Side-chain swaps in a nanobody directed at a MazG domain

A tryptophan, flanked by a phenylalanine and lying close to an aspartate, was the most distinctive residue of the site. It belonged to a largely helical surface of the target, a protein from Oscillatoriales containing a putative catalytic core domain of the NTP pyrophosphohydrolase MazG. All structures and binding changes here came from a computational model's assessment of predicted interfaces, and none was measured.

Target: MDFREYQHDATHQEIATIKFYKLCAIGLEQEARDINAQAKKLQSLEDIYLNKFKQHLADCLWFLTNIAHAVDLDLDSIVAENLSIRGQEEAIRIPEFESSTLGLDNQPVQES

Starting nanobody: EVQLVESGGGLVQAGGSLRLSCVASGIVRRNQMFAWYRQPPGNERDWVATITISYAVYADSVKGRFTVSRDNAKNTLYLQMNSLEPEDTATYYCWDMQNGIWGQGTLVTVSS

Computed backbone of the complex, before any changes:
């Protein structure tokens, strides 16, 4: 399944586009808040947490896809343009990820 | 997996009221978006209403007469139908929009 097939299967045509757009935007905002709240509590990579996290990501994708569809944007084109822009930029040196910057020092990585 | 079971349908006289229930028998996420549809005899399914965590939108034909609500503690959606008219006669379905899951439907017959 590619993004074009996903968008076809995940979208519905019979609902007013502006009202549905607004409902999906609210849903996406709430999903983002839920993801952040869960990320703050993440101490281990248990299967239960991963399954729940995957469901949040799937809902984000569903809301995002329906927002794009409501304004006649193809998810496939959005992704392709984003990758094209990133490919045109010179390789950006990513600063070494320091755990102290995010307050991750002294937190052990828990084996799953 | 979510399974949806509608109930509360029946025979009612014009001007009367009914409350339909849709019970989800599975894990129902807070951000799930649900809809009510109806299928009049010999016709296609028509959209009735959509409900999110905090908002509901209605088809023009039912606005002001129908109200959707949800009880997250009971994993139940409700459709309160007031001022029923014979053209409201249909099988009513609830729909989990993200999972693409329909209930079996409940028949509402409005007599004049």

Numbering ran sequentially along each chain, without an antibody scheme. Every swap was in the nanobody, and each mutant was built from and compared with the baseline, the best design up to that point. Initially, the nanobody's M33 lay against the target's F20, L23, C24, W62 and F63. Its CDR1 loop also met the target's acidic E31, D34 and D59, while CDR2 covered L23 and CDR3 reached W62.

1. The first mutant combined V to D at position 57, M to K at position 97 and Q to H at position 98. The valine had touched the target's K19 and L23, the methionine F20 and W62, and the glutamine W62. After these swaps, predicted affinity was lower. No reliable pose emerged, so the cause could not be traced.

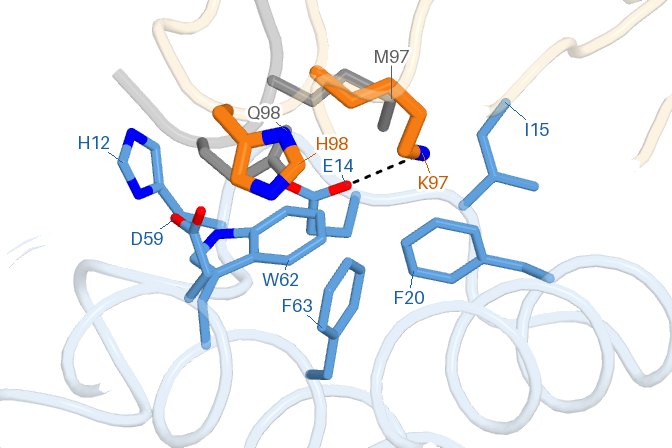
M to K at 97 and Q to H at 98 near the target's E14, F20, D59 and W62, with old side chains gray, new ones orange and target residues blue. Throughout, dashed lines are the polar contacts of just the one model drawn; the text follows the consensus of the predictions, so the two can differ.

2. Y to H at position 55 replaced a CDR2 ring lying on the target's L23 and I26, and Q to H at position 98 altered a contact with W62. The upshot was weaker predicted binding. The complex could not be modelled with confidence, and the loss could not be assigned to either histidine.

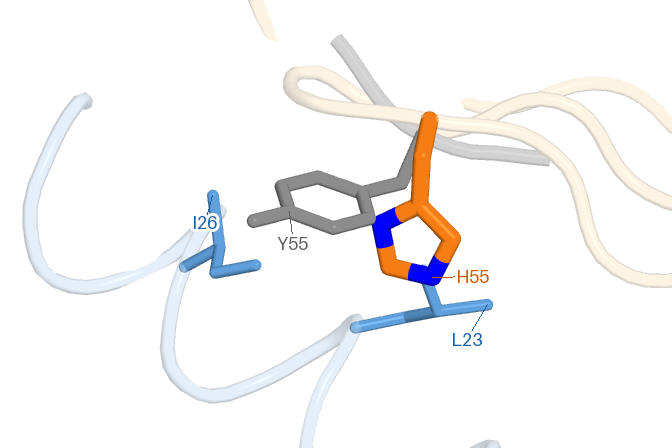
Y to H at 55, overlaid on the baseline pose beside the target's L23 and I26.

3. T to N at position 50 accompanied Y to H at position 55; both original residues had rested on the target's L23. Against the baseline, the predicted advantage lay with the baseline itself. No dependable pose was found, although thinner nonpolar cover for the leucine was a possible cause.

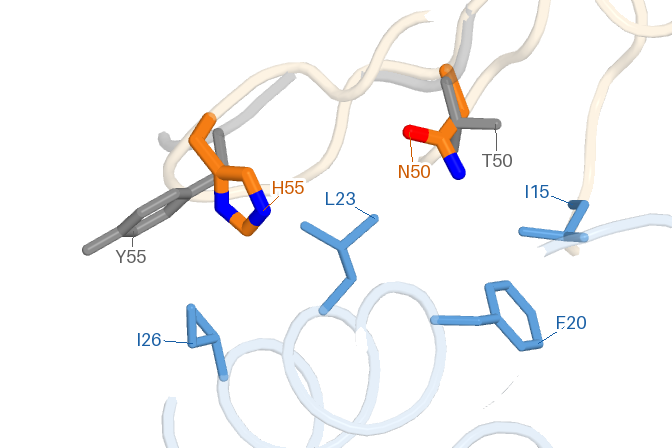
T to N at 50 and Y to H at 55, overlaid on the baseline pose near the target's F20, L23 and I26.

4. In CDR1, R to Y at position 30 removed a salt bridge to the target's D34, and M to N at position 33 replaced the side chain nestled among F20, L23, C24, W62 and F63. The pair seemed to diminish predicted affinity. The binding mode was uncertain, but a short amide would plausibly fill that hydrophobic patch poorly.

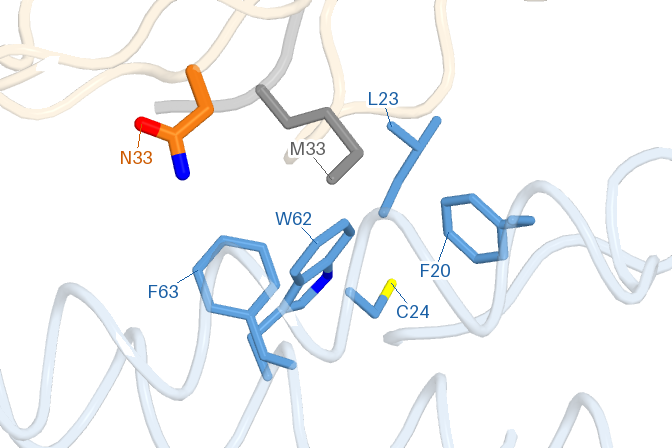
M to N at 33 among the target's F20, L23, C24, W62 and F63.

5. This mutant carried N to V at position 31, S to M at position 54, W to N at position 95 and Q to K at position 98. The asparagine had hydrogen-bonded to the target's E31 and D34, the serine had no steady partner, and the tryptophan and glutamine had touched H12 and W62, respectively. With these swaps, the nanobody was expected to bind worse. No credible pose resulted; valine's inability to form side-chain hydrogen bonds may have contributed.

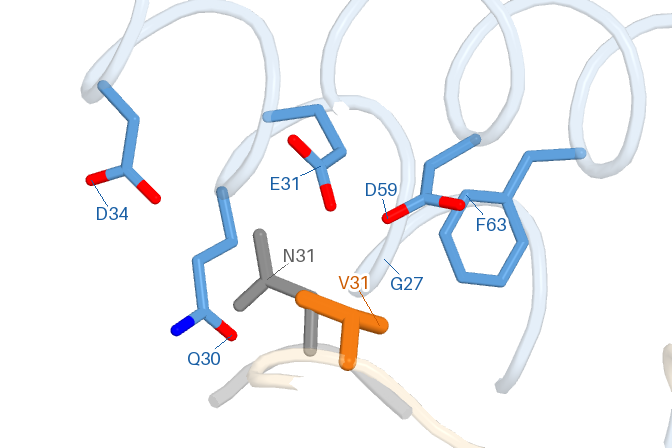
N to V at 31 near the target's Q30, E31 and D34.

6. T to V at position 52 and I to V at position 53 were joined by Q to H at position 98. The threonine had touched the target's L23 and the glutamine W62, while the isoleucine had no consistent contact. After these swaps, predicted affinity was higher, and the mutant became the baseline. The nanobody's V52 reached the target's L23, I26 and F63, and V53 met Q30. Its H98 hydrogen-bonded to the target's D59 and lay against W62 and F63. Exchanging a hydroxyl for a methyl probably suited the nonpolar surface, as a polar ring suited the aspartate and aromatics. The histidine had not rescued mutants 1 and 2, however, and no swap could be credited alone.

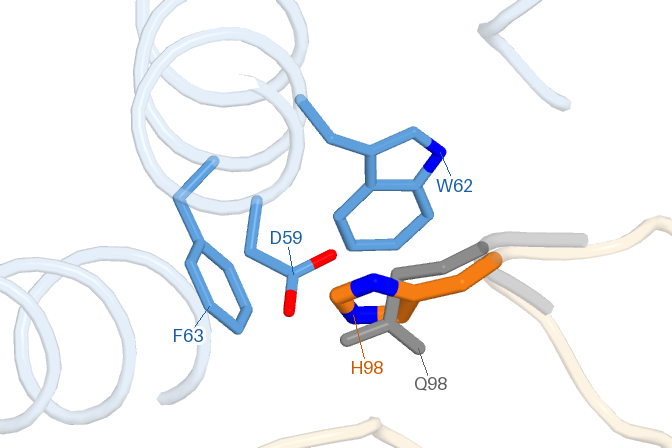
Q to H at 98 beside the target's D59, W62 and F63.

7. R to E at position 29 reversed a charge paired with the target's D59, and V to T at position 57 added a hydroxyl to a side chain touching K19 and L23. The net result was poorer predicted binding. The glutamate found no stable partner, and the threonine only grazed the target's L23. The nanobody shifted, gaining some contacts but pulling its N31 away from the target's Q30 and E31. Repulsion from the target's D59 may have driven the movement.

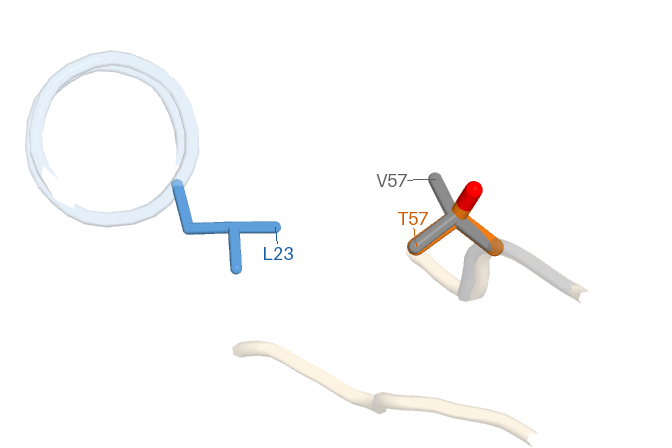
V to T at 57 near the target's L23, with the old nanobody overlaid on the new pose.

8. T to N at position 50 and Y to H at position 55 were applied to the revised baseline, where the threonine touched the target's L23 and the tyrosine I26. The predicted comparison favored the mutant, and both swaps were retained. The asparagine brushed the target's I15, F20 and L23, the histidine stayed on I26, and the nanobody's D60 gained a salt bridge to the target's K19. Since the same pair had lost in mutant 3, its value depended on context. Perhaps V52 now supplied enough nonpolar cover to permit polar neighbors.

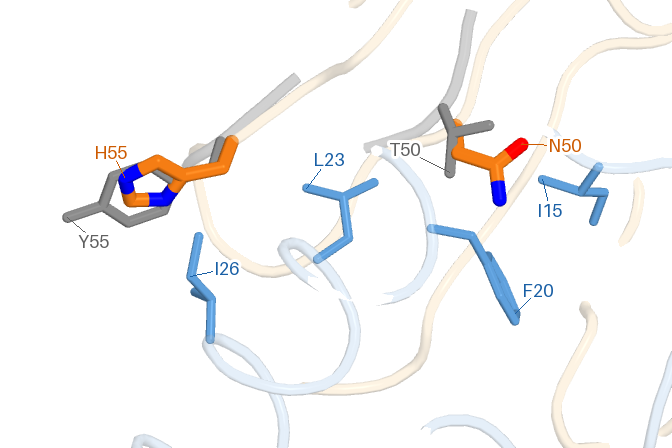
T to N at 50 and Y to H at 55 beside the target's I15, F20, L23 and I26.

9. The swaps were R to V at position 29, N to L at position 31, N to F at position 50 and H to W at position 98. The old residues had, respectively, paired with the target's D59, bonded to E31 and D34, brushed I15, F20 and L23, and bonded to D59. The set appeared to reduce predicted affinity sharply. No trustworthy pose remained, possibly because several acidic groups had lost their polar partners together.

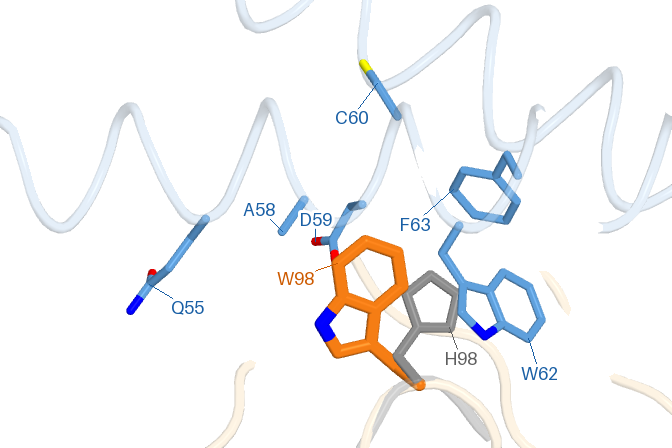
H to W at 98, overlaid on the baseline pose near the target's D59, W62 and F63.

10. Q to E at position 32, W to Y at position 95 and H to N at position 98 were combined. The glutamine had grazed the target's D59, the tryptophan had touched H12, and the histidine had engaged D59, W62 and F63. So altered, the nanobody was expected to bind far worse. Its placement was unresolved, but adding an acid near the target's D59 while removing the ring bonded to it was a plausible cause.

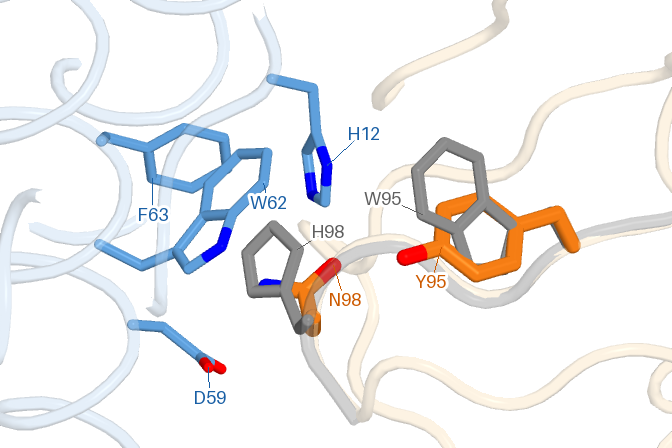
W to Y at 95 and H to N at 98, overlaid on the baseline pose near the target's H12, D59 and W62.

11. R to T at position 29 and N to F at position 31 changed the partners of the target's D59, E31 and D34. N to V at position 50 and M to W at position 97 changed residues near its F20. Afterwards, computed affinity was much lower. With no convincing pose, lost polar bonds and crowding by the large rings were both only possibilities.

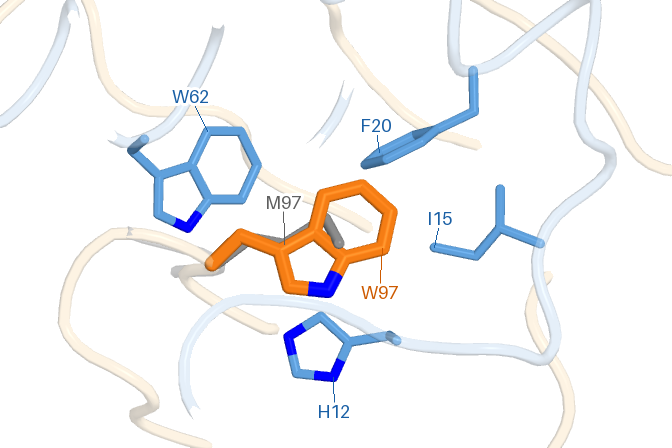
M to W at 97, overlaid on the baseline pose near the target's I15, F20 and W62.

12. This mutant had R to L at position 29, N to D at position 31, N to I at position 50 and Y to S at position 58. The arginine had faced the target's D59, the asparagines had bonded to E31 and D34 or brushed L23, respectively, and the tyrosine had a backbone hydrogen bond with K19. What followed was a steep fall in predicted binding. No pose was secure. Aspartate kept asparagine's shape but would probably repel the target's E31 and D34.

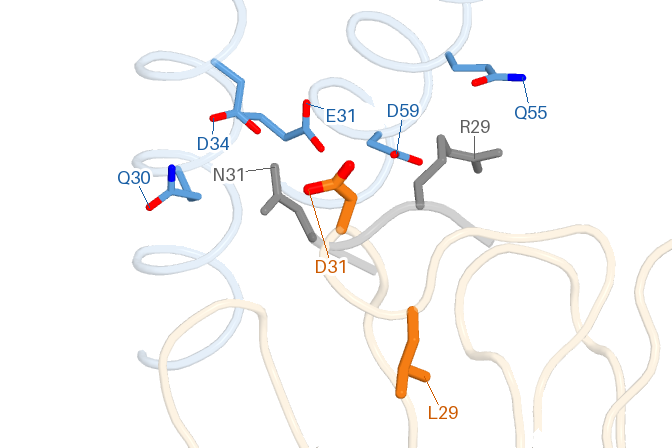
R to L at 29 and N to D at 31, overlaid on the baseline pose near the target's E31, D34 and D59.

13. R to D at position 29, V to M at position 53 and A to H at position 56 replaced residues that paired with the target's D59, touched Q30 and skimmed L23, respectively. In predicted binding, the baseline held a wide advantage. The model settled on no pose. As in mutant 7, an acid at position 29 may have been repelled, though the larger CDR2 residues could also have interfered.

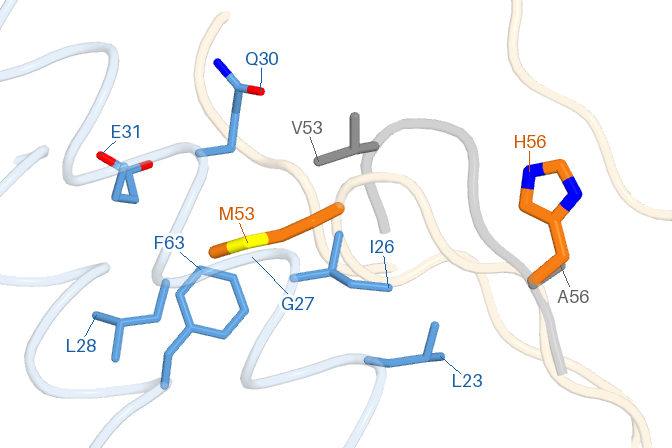
V to M at 53 and A to H at 56, overlaid on the baseline pose near the target's L23, I26 and Q30.

14. I to V at position 27 and R to G at position 29 came with V to D at position 57 and M to K at position 97. The isoleucine had no regular contact; the arginine had paired with the target's D59, the valine had touched K19 and L23, and the methionine F20 and W62. The combination seemed to enhance predicted affinity and became the baseline. The aspartate formed a salt bridge with the target's K19, which lost its bonds to the nanobody's Y58 and D60. The lysine paired with the target's E14 and met W62 through packing and a backbone hydrogen bond. V27 and G29 made only glancing contacts, but the nanobody's Q32 now bonded to the target's D59, perhaps compensating for the arginine. The same charged swaps had featured in mutant 1, so the surrounding sequence apparently mattered.

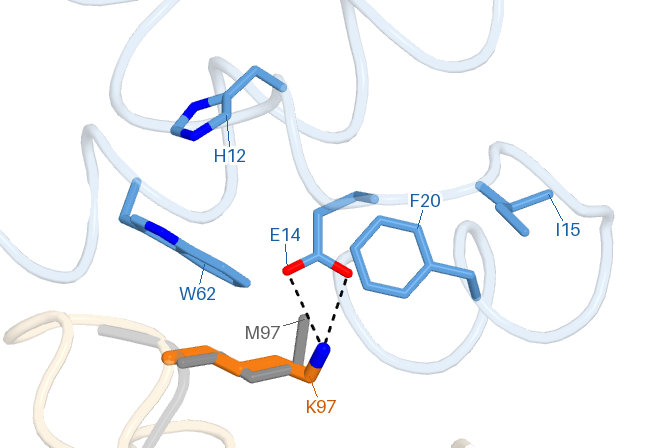
M to K at 97 near the target's E14, F20 and W62.

15. D to I at position 57 and K to M at position 97 replaced the partners of the target's K19 and E14. With these swaps, the nanobody was expected to bind about equally well, and the baseline was kept. The isoleucine lay on the target's K19 and L23, while the methionine covered F20 and W62 and preserved the backbone bond. Nonpolar packing apparently substituted for the salt bridges, which suggested that the charges alone did not explain the gain in mutant 14.

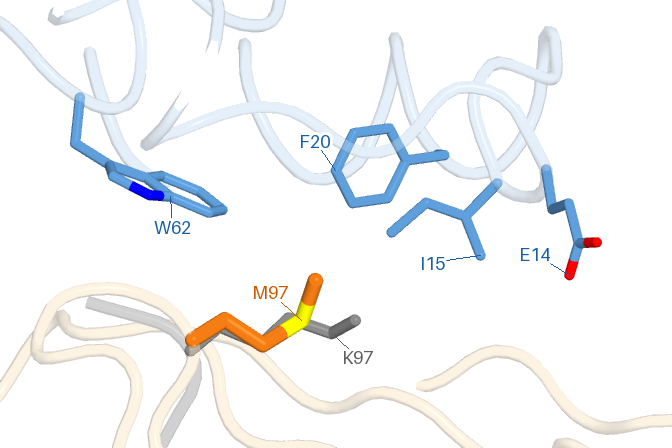
K to M at 97 near the target's E14, F20 and W62.

16. R to K at position 30, D to T at position 57 and K to G at position 97 altered residues salt-bridged to the target's D34, K19 and E14, respectively. After these swaps, predicted affinity was far lower. No firm pose was obtained. Unlike mutant 15, this one offered little nonpolar surface in exchange for charge, and glycine probably left the target's W62 less covered.

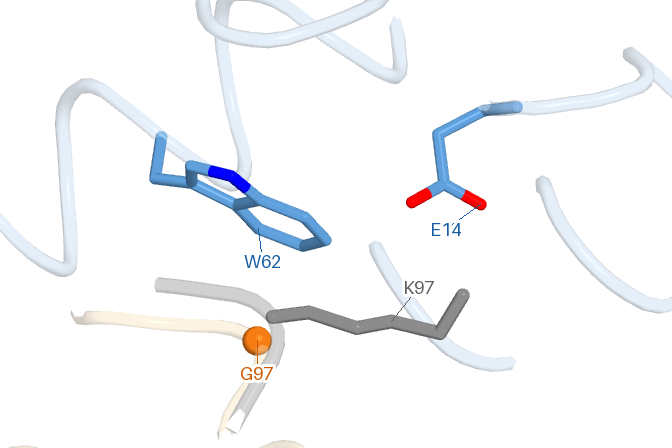
K to G at 97, overlaid on the baseline pose beside the target's E14 and W62.

17. G to H at position 29 enlarged a residue that skimmed the target's Q55 and D59, and N to E at position 31 replaced the amide bonded to E31 and D34. The upshot was much weaker predicted binding. The geometry was undetermined, but an acid facing these carboxylates was again suspect, as in mutant 12.

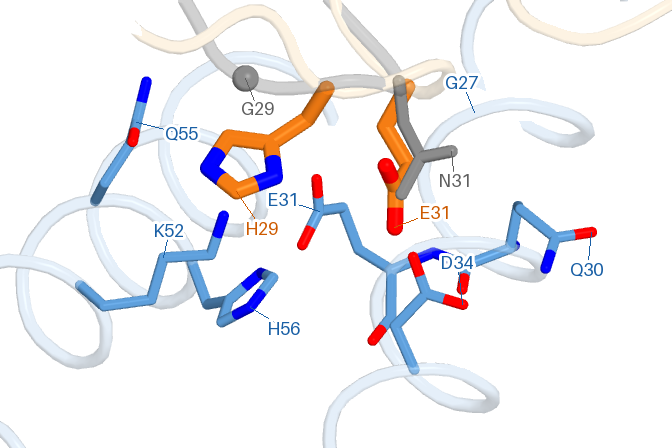
G to H at 29 and N to E at 31, overlaid on the baseline pose near the target's E31, D34 and Q55.

18. Q to V at position 32, V to I at position 53 and K to M at position 97 were made together. The glutamine had bonded to the target's D59, the valine had touched I26 and Q30, and the lysine had engaged E14 and W62. The predicted comparison strongly favored the baseline. The nanobody moved: its new valine met the target's F63, the isoleucine G27, Q30 and E31, and the methionine only F20. Its R30 gained salt bridges, but N31 lost hold of the target's Q30 and E31. Because methionine had been tolerated in mutant 15, the lost glutamine bond or the bulkier isoleucine was the likelier cause.

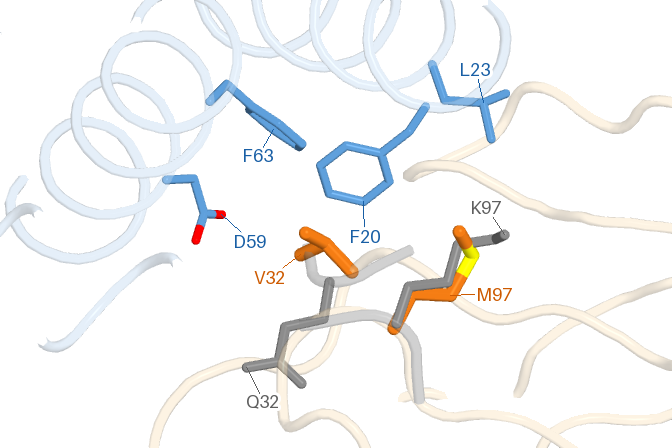
Q to V at 32 and K to M at 97 near the target's F20, D59 and F63, with the old nanobody overlaid on the new pose.

19. V to L at position 28, R to H at position 30 and N to F at position 50 replaced residues that grazed the target's Q55, paired with D34, and brushed F20 and L23, respectively. These swaps appeared to weaken predicted affinity greatly. No reliable complex emerged, although a shorter, mostly neutral histidine would be a poor substitute in the salt bridge.

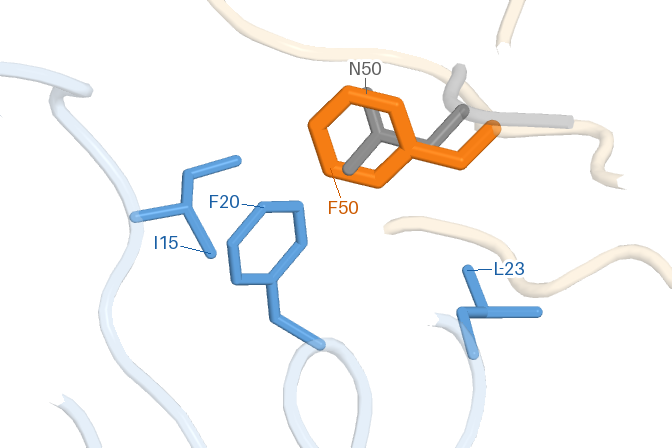
N to F at 50, overlaid on the baseline pose near the target's I15, F20 and L23.

The best design overall was mutant 14, which also carried the swaps of mutants 6 and 8. It was predicted to bind far better than the starting nanobody, with moderate confidence in the modelled interface.

Final nanobody: EVQLVESGGGLVQAGGSLRLSCVASGVVGRNQMFAWYRQPPGNERDWVANIVVSHADYADSVKGRFTVSRDNAKNTLYLQMNSLEPEDTATYYCWDKHNGIWGQGTLVTVSS

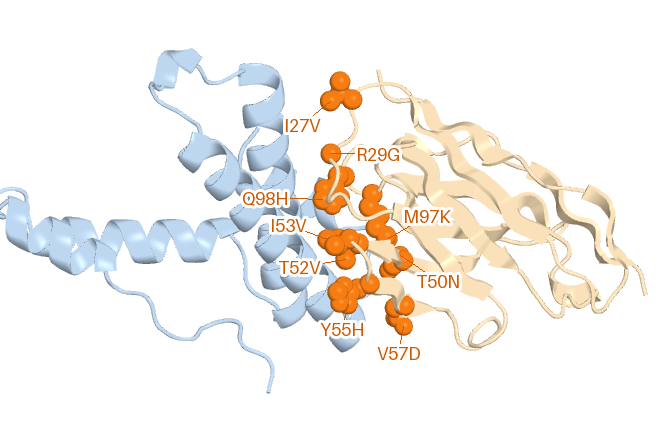
The final complex, with the target pale blue, the nanobody pale orange and side chains differing from the start as orange spheres.

The predictions favored a nonpolar center bordered by polar partners for the target's acids. The nanobody's M33 and V52 covered the target's hydrophobic patch around L23 and F63, with V53 and H55 beside I26. At the border, the favored arrangement placed the nanobody's R30 against the target's D34, N31 against E31 and D34, and Q32 and H98 against D59, with the histidine also resting on W62 and F63. Every mutant that replaced N31 or loosened its contacts fared worse, although always with other swaps present. Positions 57 and 97 accepted either charges complementary to the target's K19 and E14 or sizeable nonpolar side chains. The predictions argued against acids at positions 29, 31 and 32, hydrophobic replacements for the polar CDR1 contacts, and a short polar residue at 33 or glycine at 97. These preferences were inferred from combined swaps, some of which appeared in both winning and losing mutants, so each was best judged alongside its neighbors.